Scientist: The target is a DUF1842 domain-containing protein from Desulfovibrionaceae: MPKLIYALMCADLIIDKESSSTSFIRTIEHAVVPELPSVLPPVYFASLWDLEGNEEAPFTVSLNLTDPSGQTTLLGIQEVAPATTVLHKMNFQLPGLKVEAEGKHLVSVAIKNGDNWETMAELPIFVFKSEGTA

The starting antibody Fv, with its heavy (HC) and light (LC) chains each numbered sequentially, is: VH: QVQLVQSGAEVKKPGASVKVSCKAFGYTFTKSLIHWVRQAPGQGLEWVGWINPKNGYTNYAQKFQGRVTMTRDTSISTAYMELSRLRSDDTAVYYCARLYDPLEGLDIWGQGTMVTVSS VL: DIQMTQSPSSVSASVGDRVTIACRASESILYNLNWYQQRPGKAPQLLIYAGSLRQSGVPSRFSGSGSGTDFTLTINSLQPEDFATYYCQQRYSSHSTFGGGTKLEIK

This is the structural model for those sequences.
């Protein structure tokens, strides 16, 4: 079972070509919007996984958004091929994030294990409606 | 065995209300959303709304705002849909269905409840 | 609300045929598209979720594809039990909607 080392949301990221090191630019924990529904600017979801010697089989990862009411929408799906290393970077570039309510949203990453999905991390994003735009 | 069992058929006059029940078996009731979907005779599926049994939060289709109320009783694992001010075009089979894994779809459906509204 | 348009509204086919059904959303729903089968007199059954993933127990002759606004359901080697009505559903927005349905009839 892969082990999640870190997960975060950020406005941008840079992967150094020579070292493969990642720099995260402007981490995101909340958003202020003038109206609802709204689409947030493009963002990245970045993660690092320790495969713990389980590199032999592909696995499927999903990224999803759960709103304060409990409704979940799918943001992306990736199949991860077997790797030759034990550490694996997995990043999603999201063109925008549609939000329909104020409050605590959860961006979650899950792995498909057989016929079932297992959530590996939940990242809160707090959405506030701007009062000054009325 | 996982299943949803609905209350029996109802015949109502215009202006009345109807309350349909949906009892869950074989799974933890509060770990899924319950959706309500209706189908008029010879017609397609129409989404009515959903309830989150854990916290009672609801979401209704615009068409039904103000006429539908969804509730639940977690002690008996039962969801309810009440539709008021009935009209003849509310005649339909009303289904409950669960959304258990939030990444999937409506995987288990009740048998349906026919509601007939006739003048 | 997001409008879901299915085509065709009906199709006649023979056992063994390959059938393709289309579903189009009025705006992007990413991958948030489900397909259901409804046999006459029965409740609907989930076939495909997330645009392309088969529900457990669904035969491999059913496949889904697409993302964004354009989605298809394909049935390879049609069987007698596949004569039913097929519905797409978006669950991207807080107000879910179904397509109008596609009735698959035996020729």

Colleague: None of these binders has been made or tested, so every structure and outcome is a prediction.

Scientist: What does LC S94T do in CDR-L3?

Colleague: It is computed to be neutral. Serine and threonine both hydrogen-bond to target Glu100. Threonine adds a backbone hydrogen bond there, and HC Trp50 engages target Gln71, without a net benefit. The starting design stays.

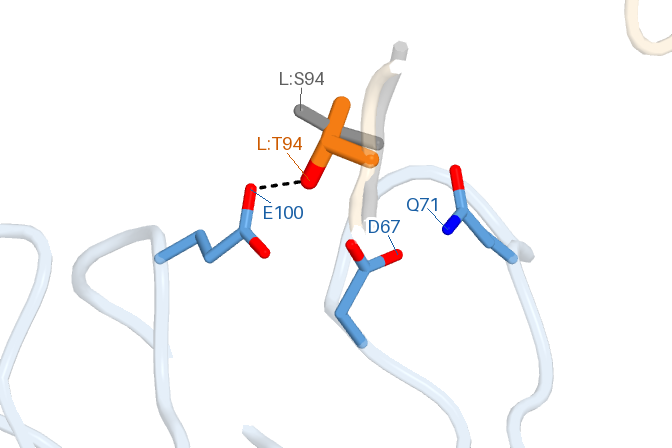
LC S94T, with the old side chain gray, the new one orange, and target Asp67, Gln71 and Glu100 blue. Here and below, any dashes link polar atoms that lie close in one sampled model; only those that persist from model to model count as bonds in the text.

Scientist: And HC W50S, in CDR-H2?

Colleague: Predicted stability hardly moves, so Trp50 stays. Its packing against target Ser69 gives way to a serine hydrogen bond with target Gln71. HC Leu33 also settles against Gln71 and HC Asn59 bonds to Ser69, which may compensate.

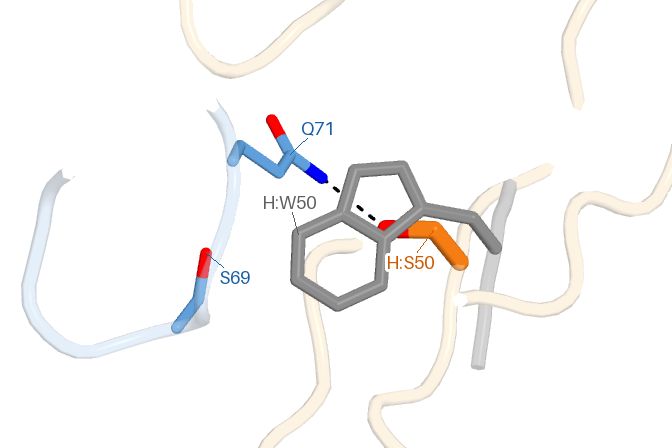
HC W50S beside target Ser69 and Gln71.

Scientist: What about HC N52T in the same loop?

Colleague: That design is computed to be level with the start and is set aside. Asparagine hydrogen-bonds to the backbone of target Ser69, which threonine only grazes, so this bond seems dispensable.

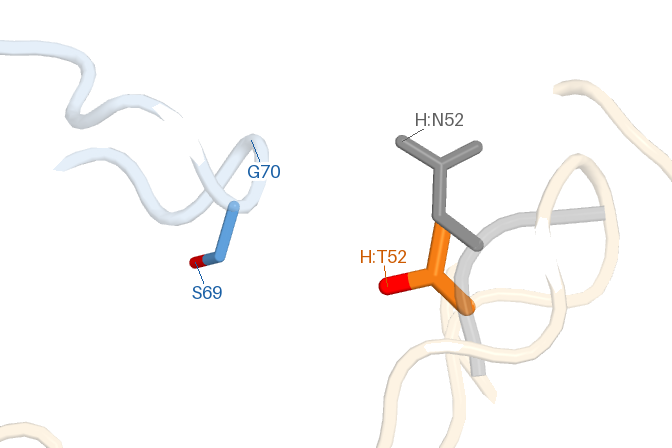
HC N52T near target Ser69 and Gly70.

Scientist: How does HC L33F fare in CDR-H1?

Colleague: It is predicted to stabilize the complex, giving the best design so far. Leucine scarcely reaches target Gly70, while phenylalanine lies against both Gly70 and Gln71. Glycine leaves the strand's backbone exposed, which probably suits a flat ring. Elsewhere, HC Trp50 packs and hydrogen-bonds with target Gln71, and LC Tyr49 packs against target Trp117, although LC Ser93 loses its backbone bond to Gln71.

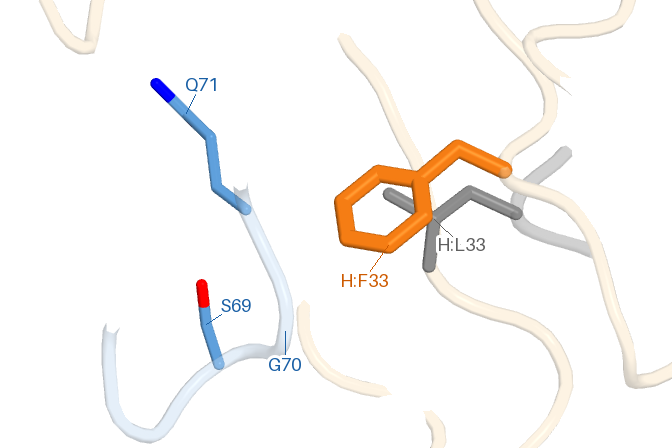
HC L33F with target Ser69, Gly70 and Gln71.

Scientist: With HC Phe33 carried forward, what does HC D101L do in CDR-H3?

Colleague: The edit is computed to be unfavorable and is dropped. Aspartate lightly touches target Trp117, and leucine only skims target Asp115, Asn116 and Trp117. HC Leu103 gains contact with target Leu74, but LC Tyr49 stops packing against Trp117. The hydrophobic side chain apparently finds little to bury itself against.

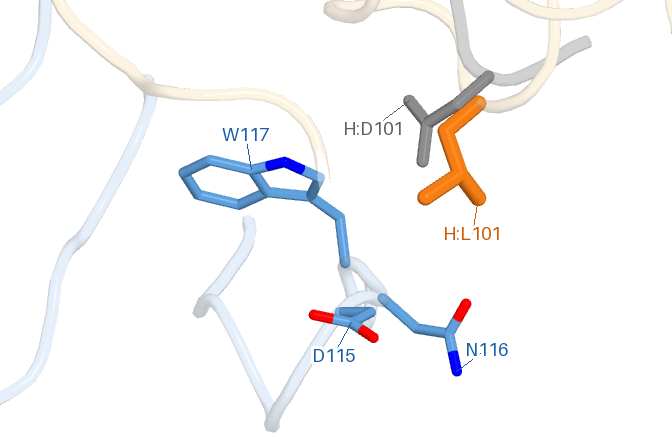
HC D101L near target Asp115, Asn116 and Trp117.

Scientist: And HC F33Y, back in CDR-H1?

Colleague: It is predicted to destabilize the complex, so Phe33 stays. Tyrosine trades the packing on target Gly70 and Gln71 for hydrogen bonds to the backbone of target Ser69 and Gly70. LC Ser93 recovers its Gln71 bond, but HC Trp50 loses its Gln71 packing and HC Asn52 its Ser69 bond. Accommodating the hydroxyl may pull the ring out of a better fit.

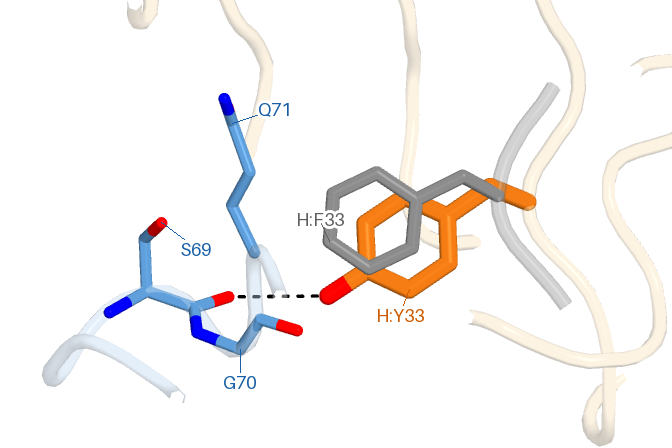
HC F33Y with target Ser69, Gly70 and Gln71.

Scientist: What happens with HC D101V in CDR-H3?

Colleague: This design is computed to be strongly unfavorable and is discarded. Aspartate's light touch on target Trp117 disappears, valine makes no lasting contact, and LC Tyr49 again loses its Trp117 packing. Those changes seem small for so large a penalty; valine's branching next to the backbone might strain the loop.

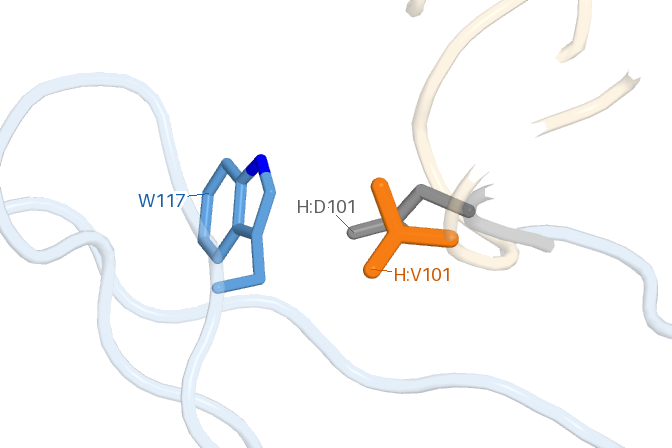
HC D101V beside target Trp117.

Scientist: How about LC Q55F, in CDR-L2?

Colleague: It is computed to be favorable and joins HC Phe33 in the best design so far. Neither glutamine nor phenylalanine keeps contact with the target, so contacts don't explain it. The ring might improve packing within the antibody.

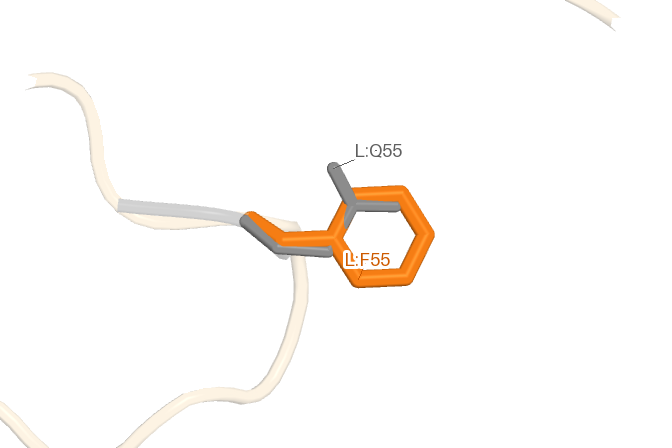
LC Q55F, with no target residue near enough to draw.

Scientist: On that background, what does HC D101Y do?

Colleague: The prediction is that it destabilizes the complex, so Asp101 remains. A glancing contact with target Trp117 becomes one with target Asn116, and HC Leu103 gains packing on target Leu74. LC Tyr49 keeps its packing this time, so that loss cannot explain all three replacements. Aspartate's charge or small polar shape may support the conformation of CDR-H3.

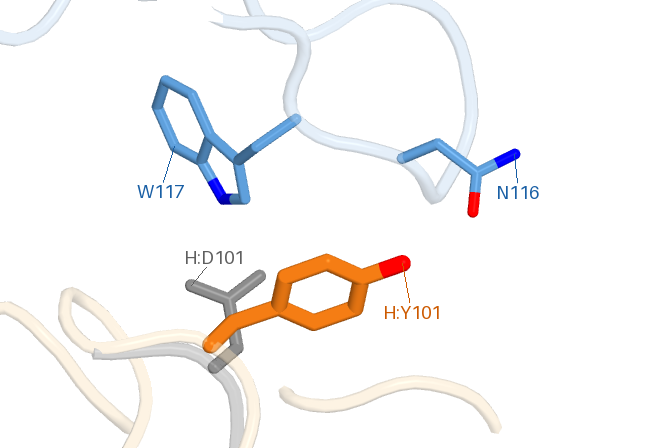
HC D101Y near target Asn116 and Trp117.

Scientist: And LC S94N in CDR-L3?

Colleague: Computed stability is about the same, and Ser94 stays. Asparagine's amide takes over the hydrogen bond that serine makes to target Glu100.

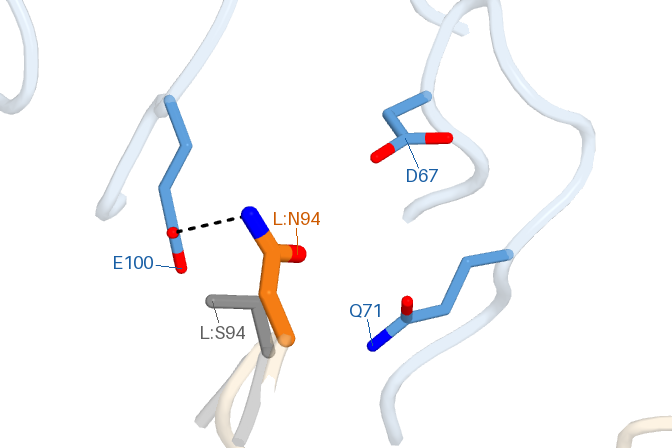
LC S94N with target Asp67, Gln71 and Glu100.

Scientist: What comes of HC Y57Q in CDR-H2?

Colleague: No real change is predicted, so it isn't kept. Tyrosine rests against target Pro68 and Ser69, which glutamine merely brushes. HC Asn52 and Asn55 lose their bonds to the Ser69 backbone, while LC Tyr92 gains packing on target Lys98. The grip on this target loop seems adaptable.

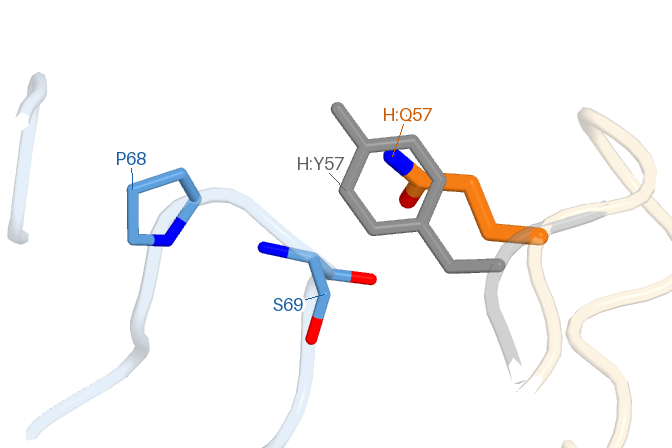
HC Y57Q beside target Pro68 and Ser69.

Scientist: What about LC S56N, in CDR-L2?

Colleague: It is computed to be neutral, leaving Ser56 in place. Serine both hydrogen-bonds and packs with target Asp115; asparagine keeps only the packing, and LC Tyr92 picks up target Lys98. The lost bond may be worth little because water can replace it.

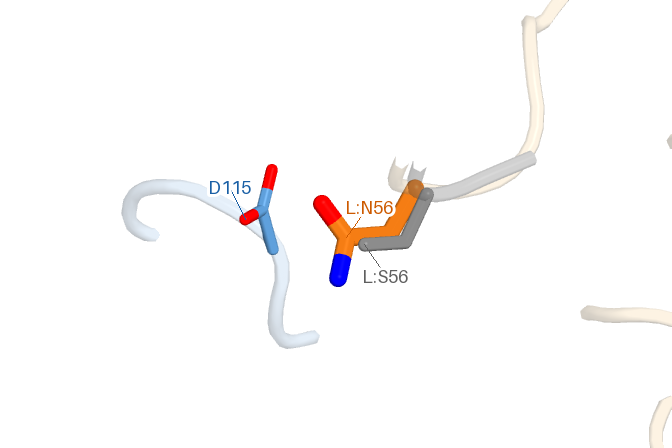
LC S56N next to target Asp115.

Scientist: How does LC S94K do in CDR-L3?

Colleague: It is predicted to roughly match the best design so far and isn't adopted. Serine's hydrogen bond to target Glu100 is replaced by packing. Despite the opposite charges, lysine forms no salt bridge in the model.

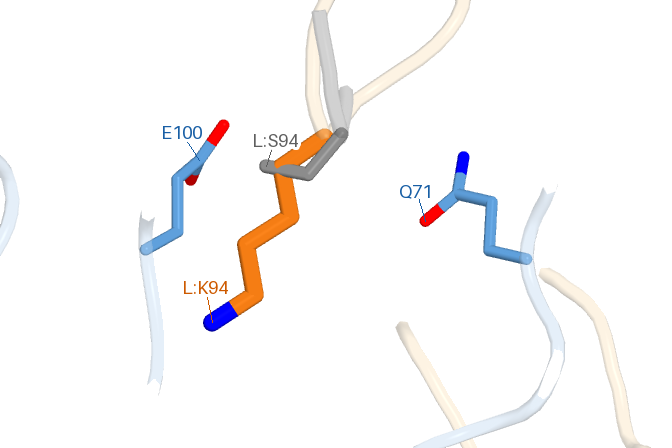
LC S94K with target Gln71 and Glu100.

Scientist: And HC W50N in CDR-H2?

Colleague: The computed effect is negligible, so Trp50 remains. Tryptophan leans on target Gln71, which asparagine hardly reaches. HC Asn59 gains a hydrogen bond to Gln71 and LC Tyr92 packs against target Lys98, possibly offsetting the missing ring.

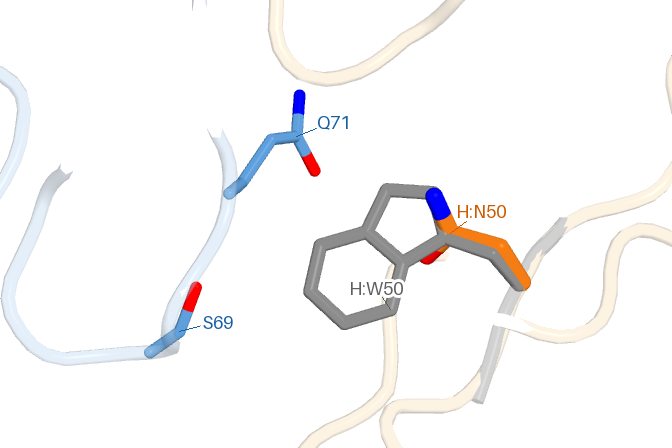
HC W50N near target Ser69 and Gln71.

Scientist: What does LC Y31H do in CDR-L1?

Colleague: It is predicted neither to stabilize nor to destabilize the complex, and Tyr31 stays. Tyrosine covers target Leu74, Gly76 and Ile77. Histidine gives up Gly76 but holds both hydrophobic side chains, while LC Tyr92 gains target Lys98. A smaller ring seems sufficient on this strand.

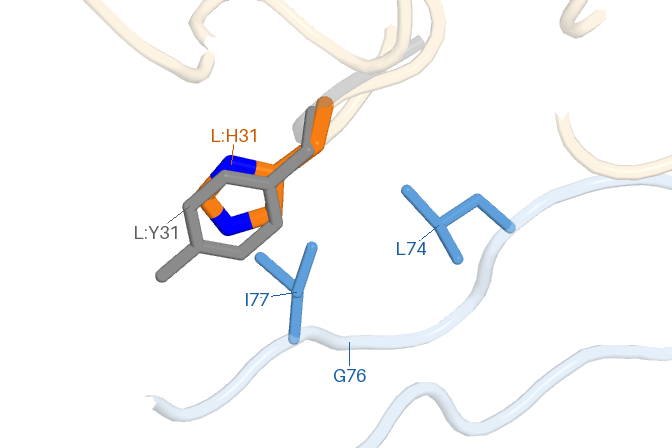
LC Y31H with target Leu74, Gly76 and Ile77.

Scientist: And HC P53I, in CDR-H2?

Colleague: That edit is predicted to stabilize the complex and is kept. Neither proline nor isoleucine has a persistent target contact, leaving the gain unexplained. Removing proline's backbone constraint might let the loop settle more comfortably.

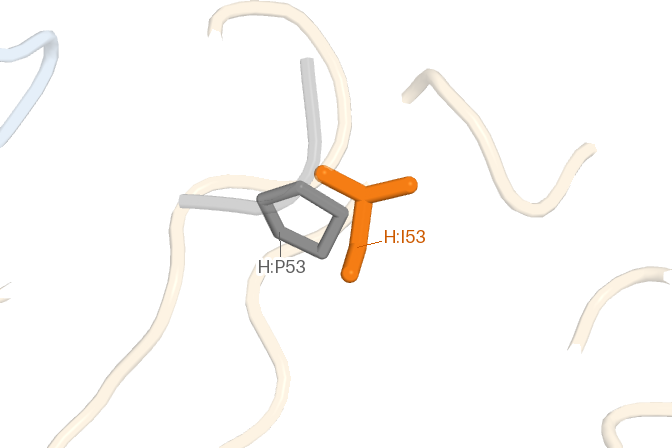
HC P53I, with no target residue close enough to show.

Scientist: Which design is best overall?

Colleague: The one combining HC L33F/P53I with LC Q55F, which is computed to be far more favorable than the start and has a confidently predicted interface: VH: QVQLVQSGAEVKKPGASVKVSCKAFGYTFTKSFIHWVRQAPGQGLEWVGWINIKNGYTNYAQKFQGRVTMTRDTSISTAYMELSRLRSDDTAVYYCARLYDPLEGLDIWGQGTMVTVSS VL: DIQMTQSPSSVSASVGDRVTIACRASESILYNLNWYQQRPGKAPQLLIYAGSLRFSGVPSRFSGSGSGTDFTLTINSLQPEDFATYYCQQRYSSHSTFGGGTKLEIK

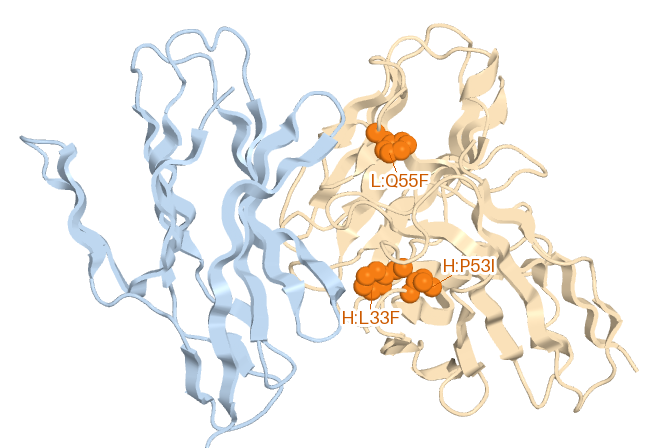
The whole final complex, with the target pale blue, the binder pale orange, and the side chains from HC L33F/P53I and LC Q55F as orange spheres.

Scientist: So what does this target want from a binder?

Colleague: The predictions favor rings and nonpolar side chains over its strands: HC Phe33 on target Gly70 and Gln71, HC Pro102 on target Thr72, and LC Leu30 and a ring at LC 31 along target Leu74 to Ile77. HC Leu103, LC Tyr49 and LC Leu53 surround target Trp117, which HC Asp101 also packs against in the best design. LC Asn32 and Arg91 hydrogen-bond to the backbone of target Leu74 and Thr72, respectively. Of these positions, only HC 33, HC 101 and LC 31 are probed by edits.

Away from direct contact, the predictions favor isoleucine at HC 53 and phenylalanine at LC 55. HC 50, 52 and 57 and LC 56 and 94 tolerate the polar replacements tried, without benefit. What they suggest avoiding is tyrosine at HC 33, and replacing HC Asp101 with leucine, tyrosine or, above all, valine.